Editing a nanobody against a gammaproteobacterial lysozyme

The target is lysozyme from Gammaproteobacteria: MQISEKGLKKLKIYEGCSLTAYLCPARVWTIGYGHTRGVKPGDAITDEQATQFLLEDLAPVYLTIESNVKVPLTQGQFDALCSFIFNCGAGAFVRSTLLKKLNACDYKGAANEFMRWNQAGGRILPGLDARRASERTMFLS

The starting nanobody, numbered sequentially rather than by an antibody scheme: EVQLVESGGGLVQAGESLRLSCAASGSIGRIVDMGWYRQPPGKQREGVAAITDEGFAGYAESVKGRFAISKANAKNTVYLQMNSLRPEDTAVYYCKVKIGRKSYWGQGTQVTVSS

In silico complex, binder last:
């Protein structure tokens, strides 16, 4: 499976885009929808190039889902997992209670686990809380 | 350039309500979310509430159930309804908008809750 067009549009909204290189809070040169590999100060890209980087950066996300999820997924469930893993990381997903519940065929319980991933630095970020709510809705659709 | 116009702050008694509003204008790209942060006296700025372009809301734990964020059908305007105000809600409240990967901030509006 791969992300749907609808899922890709939502991921683009959640991540936001920069067509010029900037230094992220972790002090890594970043461009597009969070792409870091090979990015140098002063780099600029088109919208099409930003989308291509996003699709390339989704390939490891697909691999993570295929390797670890042992139950059937709808397209909406797959898209929601793509957005979650892209944001939170493959390691966090593999260790998550979300994955444990999902592999036990507890789809509703897995959906609710999204809401636990709303913090950075030990503080709830309202923007993350809002994003998790959107992803949970996508998972249940 | 992006301009944020905040209104609705003021002085109220504990238990009362206030409604803040914020309108974004200018060279607006794609909005990721809009929301509110606050800075209590002598403390760090902290997140209060945010709403996505699609209307999904998120809140800090300390304000859940008391504050409600909403947006107008006209894009780029966000409201914060603050009910059951407490003295610890006293802060400068800042509107924030995320456009692309950049955040823009308002100048802040003072909210003071007396006991």
């Amino acid at each position: 499976m791969q992300i749907s067009e609808k899922g890709l549009k939502k991921l683009k909204i959640y991540e936001g885009c920069s067509l010029t290189a900037y230094l992220c809070p972790a002090r890594v040169w970043t461009i597009g929808y969070g792409h870091t590999r090979g990015v140098k100060p002063g780099d600029a890209i088109t919208d099409e190039q930003a989308t291509q980087f996003l699709l390339e950066d989704l390939a490891p996300v697909y691999l993570t889902i295929e390797s670890n999820v042992k139950v059937p997924l709808t397209q909406g469930q797959f898209d929601a997992l793509c957005s979650f893993i892209f944001n939170c990381g493959a390691g966090a997903f593999v260790r998550s209670t979300l994955l444990k519940k999902l592999n036990a065929c507890d789809y509703k319980g897995a959906a609710n686990e999204f809401m636990r991933w709303n913090q950075a630095g030990g503080r709830i970020l309202p923007g993350l809380d809002a994003r998790r709510a959107s992803e949970r809705t996508m998972f249940l659709s | 350039e992006v301009q944020l116009v905040e209104s609705g702050g003021g002085l109220v008694q504990a238990g009362e309500s206030l409604r803040l509003s914020c309108a974004a204008s200018g060279s607006i790209g794609r909005i990721v979310d809009m929301g509110w942060y606050r800075q209590p006296p002598g403390k760090q700025r902290e997140g209060v509430a945010a709403i996505t372009d699609e209307g999904f809301a998120g809140y800090a734990e300390s304000v859940k159930g008391r504050f409600a964020i909403s947006k107008a059908n006209a894009k780029n305007t966000v409201y914060l309804q603050m009910n059951s105000l407490r003295p610890e809600d006293t802060a400068v409240y800042y509107c924030k908008v995320k456009i692309g990967r950049k955040s823009y901030w308002g100048q802040g509006t003072q909210v003071t809750v007396s006991s």

All structures and binding outcomes here are predictions, untested by experiment.

Step 1. The edit E54D, in the binder's CDR2, is expected to enhance affinity. Glu54 forms a salt bridge with target Lys10 and a hydrogen bond to target Ser134. Aspartate, one methylene shorter, keeps the salt bridge and trades Ser134 for hydrogen bonding and packing with target Tyr14, which binder Thr52 now also touches. The shorter acid probably seats CDR2 more snugly against this helix. This design becomes the current lead.

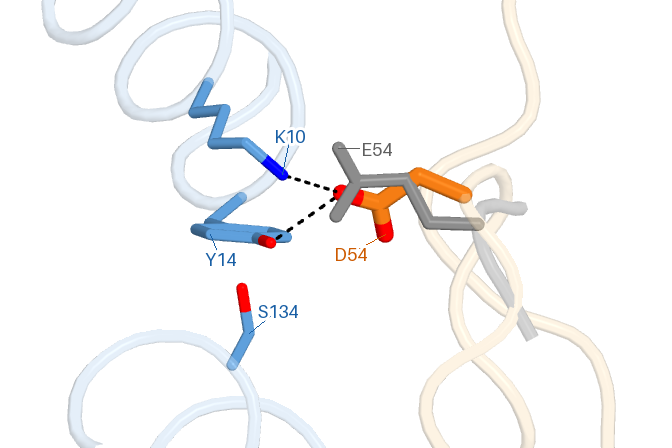
E54D near target Lys10, Tyr14 and Ser134, with the old side chain in gray, the new in orange and target residues in blue. Throughout, dashed lines are the polar contacts of just the one model drawn; a bond that most other predictions lack is treated as absent in the text.

Step 2. With D54A, the binder is far less likely to bind, by the model. Alanine's methyl group can neither pair with the charge of target Lys10 nor hydrogen-bond to Tyr14, and no reliable binding arrangement emerges. That suggests the carboxylate anchors this loop. Asp54 stays.

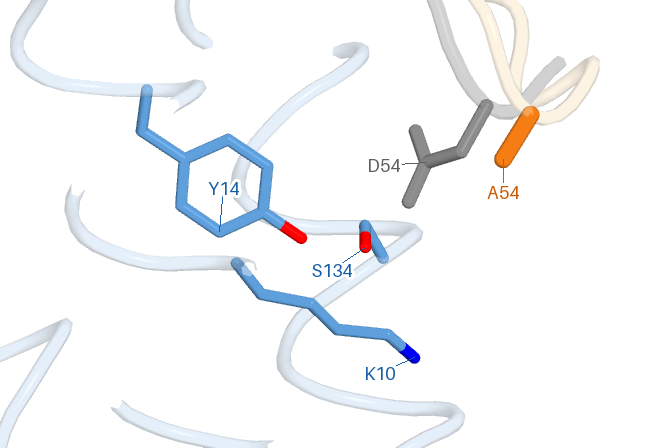
D54A beside target Lys10, Tyr14 and Ser134.

Step 3. The CDR2 edits D54G and A57L are together computed to be strongly unfavorable. Glycine removes the acid facing target Lys10 and Tyr14, while leucine adds bulk where Ala57 only grazes target Ala130 and Ala133. The model cannot place this variant with confidence. Given step 2, losing the acid may be enough, so leucine's own effect is unknown. Neither edit is kept.

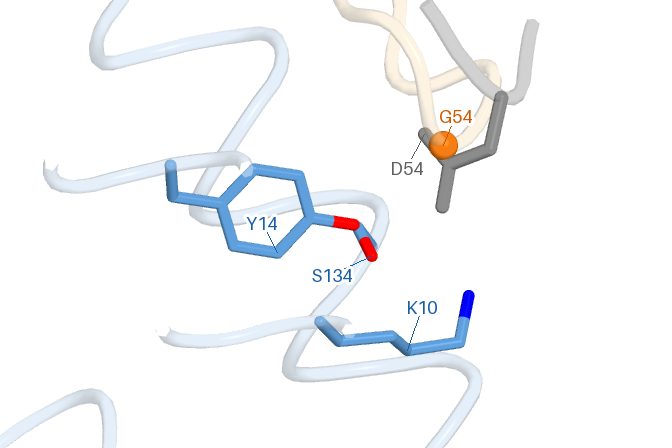
D54G with target Lys10, Tyr14 and Ser134, the variant superimposed on the current lead's pose.

Step 4. Pairing D53S with F56W, again in CDR2, is expected to hurt badly. Binder Asp53 merely brushes target Ile13, whereas Phe56 lies against a target helix at Ala133, Ser134 and Thr137. The variant has no dependable pose. Tryptophan may be too large for that surface, or Asp53 may support the loop's shape, but the pair cannot tell us which. The current lead is unchanged.

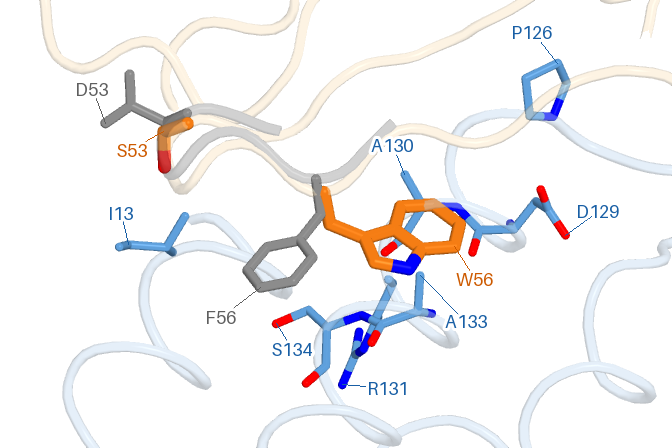
F56W and D53S overlaid on the current lead's pose, with target residues including Ile13, Ala130, Ala133 and Ser134.

Step 5. After G58Y in CDR2, the modelled interaction gets weaker. Gly58 sits just within reach of target Pro126, Asp129 and Ala130. With tyrosine the binder docks differently: the ring meets target Leu63, Thr64 and Ser67, and the residue hydrogen-bonds to Thr64. Plausibly the original site has no room for it, and the new contacts do not make up for the move. Gly58 is retained.

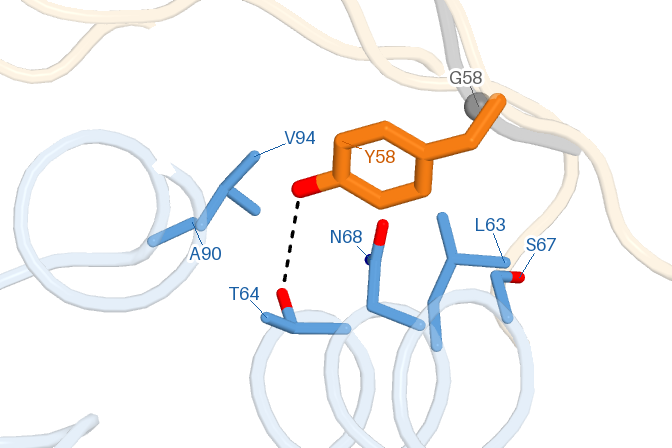
G58Y near target Leu63, Thr64 and Ser67, with the earlier binder laid onto the new pose.

Step 6. Combining V32Y in CDR1 with T52E in CDR2 is expected to reduce affinity sharply. Binder Val32 and Thr52 both rest against target Tyr14, and Thr52 also meets Ala130. No convincing complex is predicted once they change. A bulky ring and a longer, charged side chain could each disrupt this close packing, though their effects cannot be separated here. Both edits are dropped.

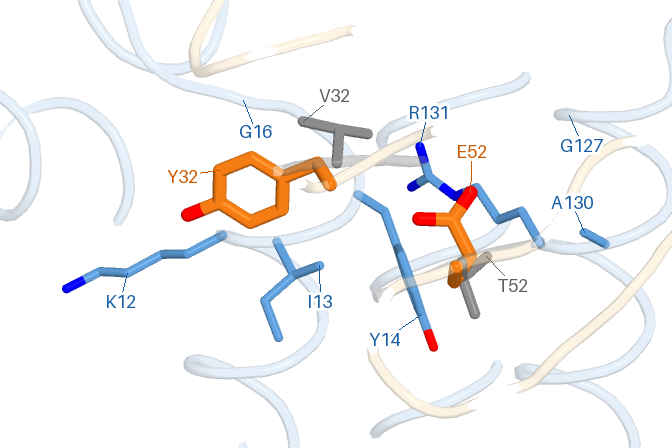
V32Y and T52E superimposed on the current lead's pose, near target Ile13, Tyr14, Ala130 and Arg131.

Step 7. D54V makes binding much less likely, by the model. Valine is close to aspartate in size and could in principle pack against target Tyr14, but it offers no hydrogen bond to that residue and no charge for Lys10. The binder's placement becomes uncertain. Read alongside alanine, this suggests that position 54 needs acidic chemistry as well as fit. The current lead keeps Asp54.

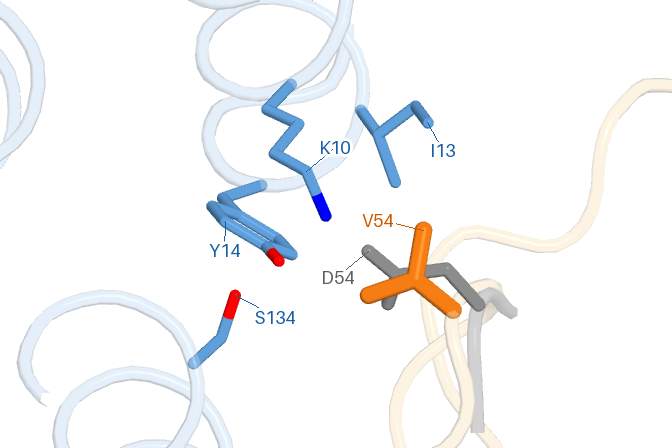
D54V laid onto the current lead's pose, with target Lys10, Ile13, Tyr14 and Ser134.

Step 8. Combining I28L in CDR1 with R101K in CDR3 is computed to be favorable. Residue 28 makes no lasting target contact in either form. Lys101 preserves arginine's salt bridge with target Glu15, its hydrogen bond to that residue's backbone, and its packing against Gly16 and Tyr22. It loses a hydrogen bond to target Tyr22 and gains packing with Tyr33. The contacts point toward lysine, but this step alone cannot assign credit. Both edits enter the current lead.

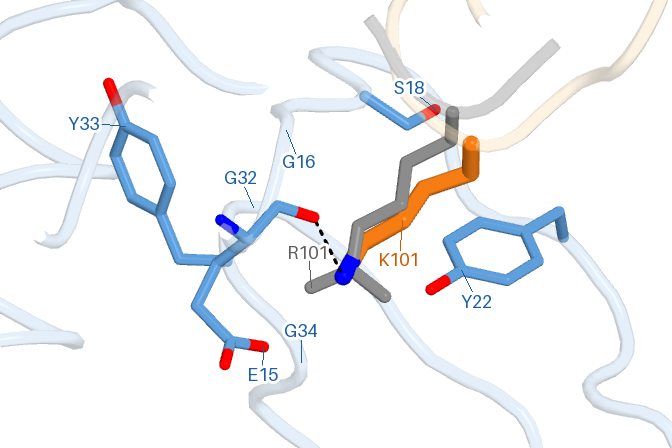
R101K among target Glu15, Gly16, Tyr22 and Tyr33.

Step 9. The modelled interaction gets far weaker with K101L. Leucine offers hydrocarbon that might suit target Tyr22 and Tyr33, but it lacks lysine's reach and the charged amino group that engages Glu15. The model finds no trustworthy docking, suggesting that hydrophobic packing alone cannot hold this part of CDR3. Lys101 remains.

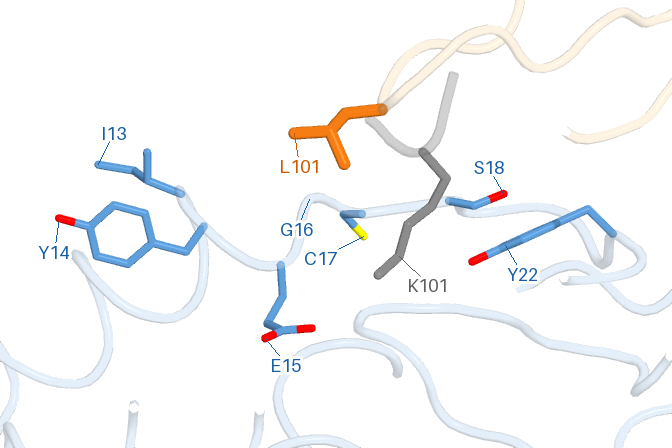
K101L with target residues including Glu15, Gly16 and Tyr22.

Step 10. Together, F56L in CDR2 and G100H in CDR3 are expected to reduce affinity greatly. Leucine replaces the flat ring lying on target Ala133, Ser134 and Thr137. Histidine adds a side chain where Gly100 skims target Glu15, Gly16 and Cys17. Lost packing, crowding or a strained CDR3 backbone could each contribute, and without a reliable pose the cause stays open. Neither edit carries forward.

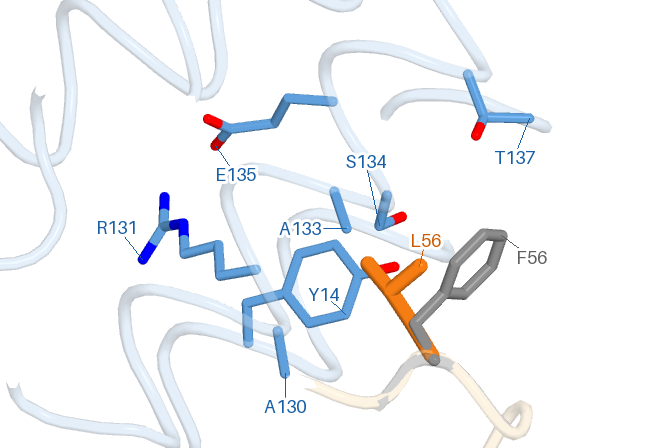
F56L overlaid on the current lead's pose, near target Ala133, Ser134 and Thr137.

Step 11. S103D, in CDR3, is expected to help. Neither serine nor aspartate touches the target consistently, so the contacts do not explain the gain. An effect on loop shape or longer-range electrostatics is possible, but that is conjecture. Asp103 joins the current lead.

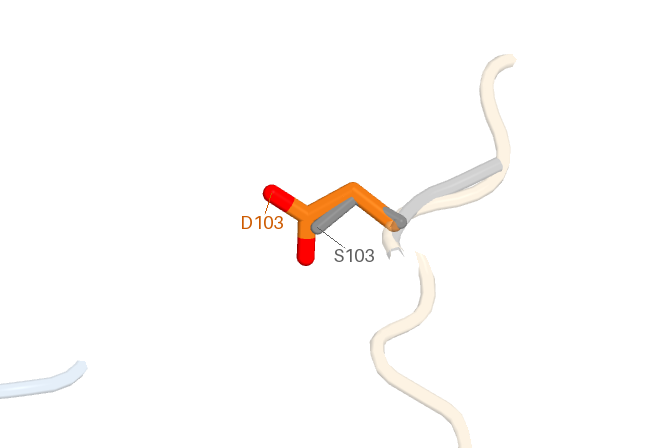
S103D, with no target residue close enough to be drawn.

Step 12. The neighboring CDR3 edits G100L and K101S are computed to be highly unfavorable. Leu100 packs against target Cys17, which glycine only grazed. Ser101, however, holds none of lysine's contacts with target Glu15, Gly16, Tyr22 or Tyr33. Losing the charged anchor is a likely cause, consistent with step 9, although Leu100 may share the blame. The current lead stands.

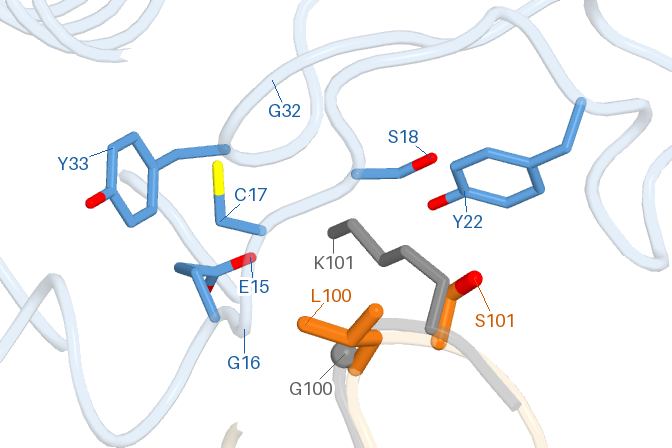
K101S and G100L near target Glu15, Cys17, Tyr22 and Tyr33.

Step 13. By the model, T52R in CDR2 leaves the nanobody much less likely to bind. Compact Thr52 fits against target Tyr14 and Ala130, whereas arginine yields no settled arrangement. Its length probably crowds this spot, and its charge may be unwelcome near target Lys10 and Arg131. A preference for a small, neutral residue also fits glutamate in step 6, though that edit was not isolated. Thr52 stays.

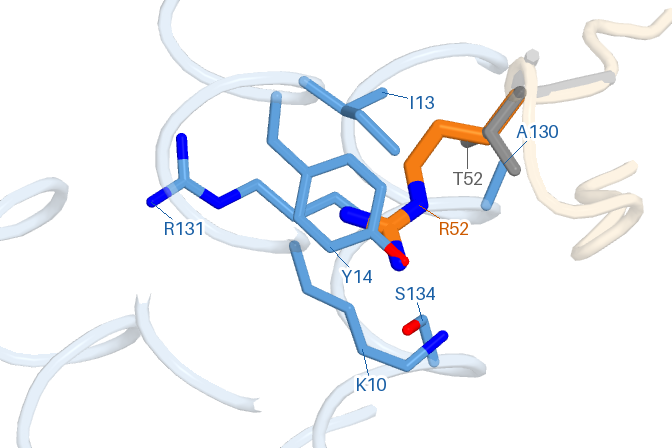
T52R superimposed on the current lead's pose, with target Lys10, Tyr14, Ala130 and Arg131.

Step 14. F56V is expected to hurt considerably. In the current lead, Phe56 covers target Ser134 and Thr137. Valine touches Ala130 and Ser134 but no longer reaches Thr137. The effect spreads: binder Thr52 loses its packing with target Ala130, and Asp54 its packing with target Tyr14. The ring therefore seems to help position neighboring CDR2 residues as well as making its own contacts. Phe56 is kept.

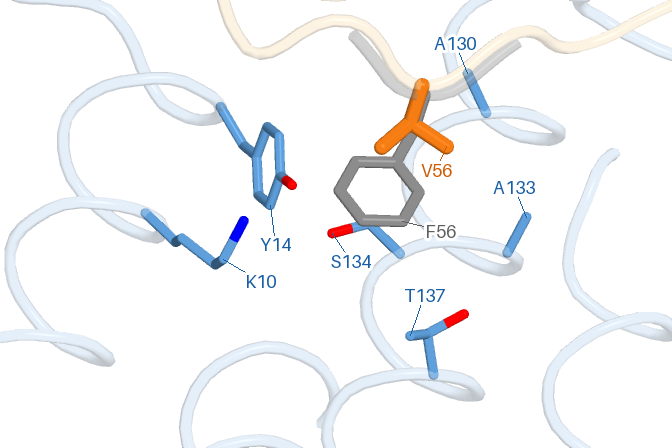
F56V with target residues including Tyr14, Ala130, Ser134 and Thr137.

Step 15. K101R, which restores the starting residue, is expected to reduce affinity. Arginine keeps the salt bridge and backbone hydrogen bond with target Glu15 and adds hydrogen bonds to Tyr22 and the Tyr33 backbone, yet it gives up packing against Gly16 and Tyr33. Lysine's fit apparently outweighs the extra hydrogen bonds. This single edit also supports a contribution from R101K in step 8, while I28L remains untested alone. The current lead retains Lys101.

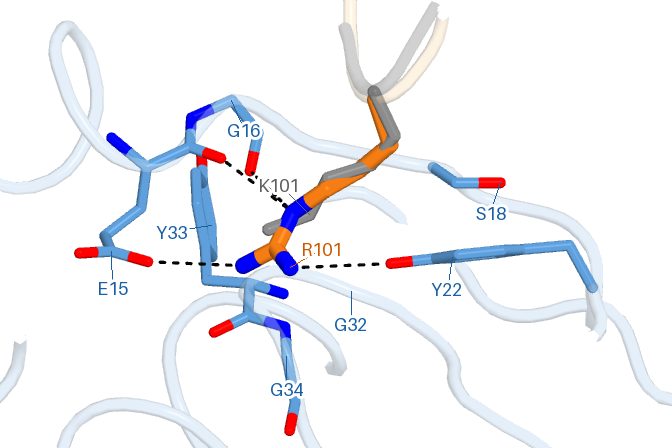
K101R among target Glu15, Gly16, Tyr22 and Tyr33.

The best design overall is the one from step 11, carrying I28L, E54D, R101K and S103D. By the model it is far more likely to bind than the starting nanobody, and its interface is predicted with confidence.

Its sequence is: EVQLVESGGGLVQAGESLRLSCAASGSLGRIVDMGWYRQPPGKQREGVAAITDDGFAGYAESVKGRFAISKANAKNTVYLQMNSLRPEDTAVYYCKVKIGKKDYWGQGTQVTVSS

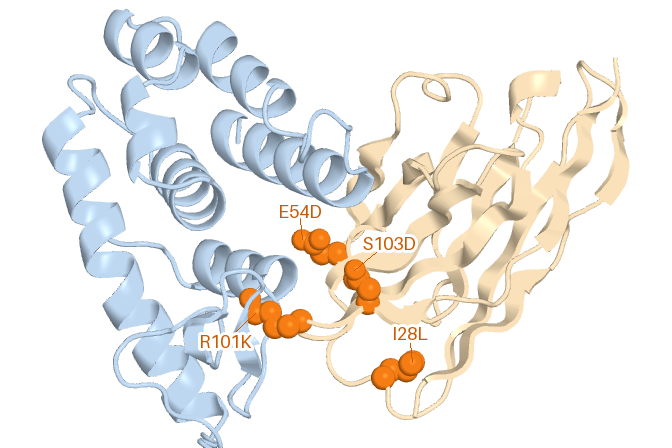
The whole final complex, with the target in pale blue, the binder in pale orange and side chains that differ from the start as orange spheres.

Against this lysozyme, the predictions favor two charged anchors of the proper size. Binder position 54 does best with a short acid that pairs with target Lys10 and hydrogen-bonds to Tyr14. Binder position 101 does best with lysine, which engages target Glu15 while packing against Gly16, Tyr22 and Tyr33. Glutamate and arginine supply the respective charges but are computed to serve less well.

Around these anchors, the model favors phenylalanine at binder position 56, against target Ser134 and Thr137, and compact threonine at 52, against target Tyr14 and Ala130. Binder Val32 also packs against target Tyr14, though it is only edited as part of a pair. Three unedited binder residues complete the interface: framework Gln44 hydrogen-bonds to target Arg123, Ala50 rests on target Pro126, and Tyr59 makes a backbone hydrogen bond with target Asp129. Aspartate at binder position 103 is favored without any steady contact.

The predictions argue against neutralizing either anchor, shrinking Phe56, placing a long charged side chain at 52, or putting a large ring at 58. Added bulk at binder positions 32, 56, 57 and 100 appears only in unfavorable pairs, so it deserves caution, although its individual effects remain unresolved.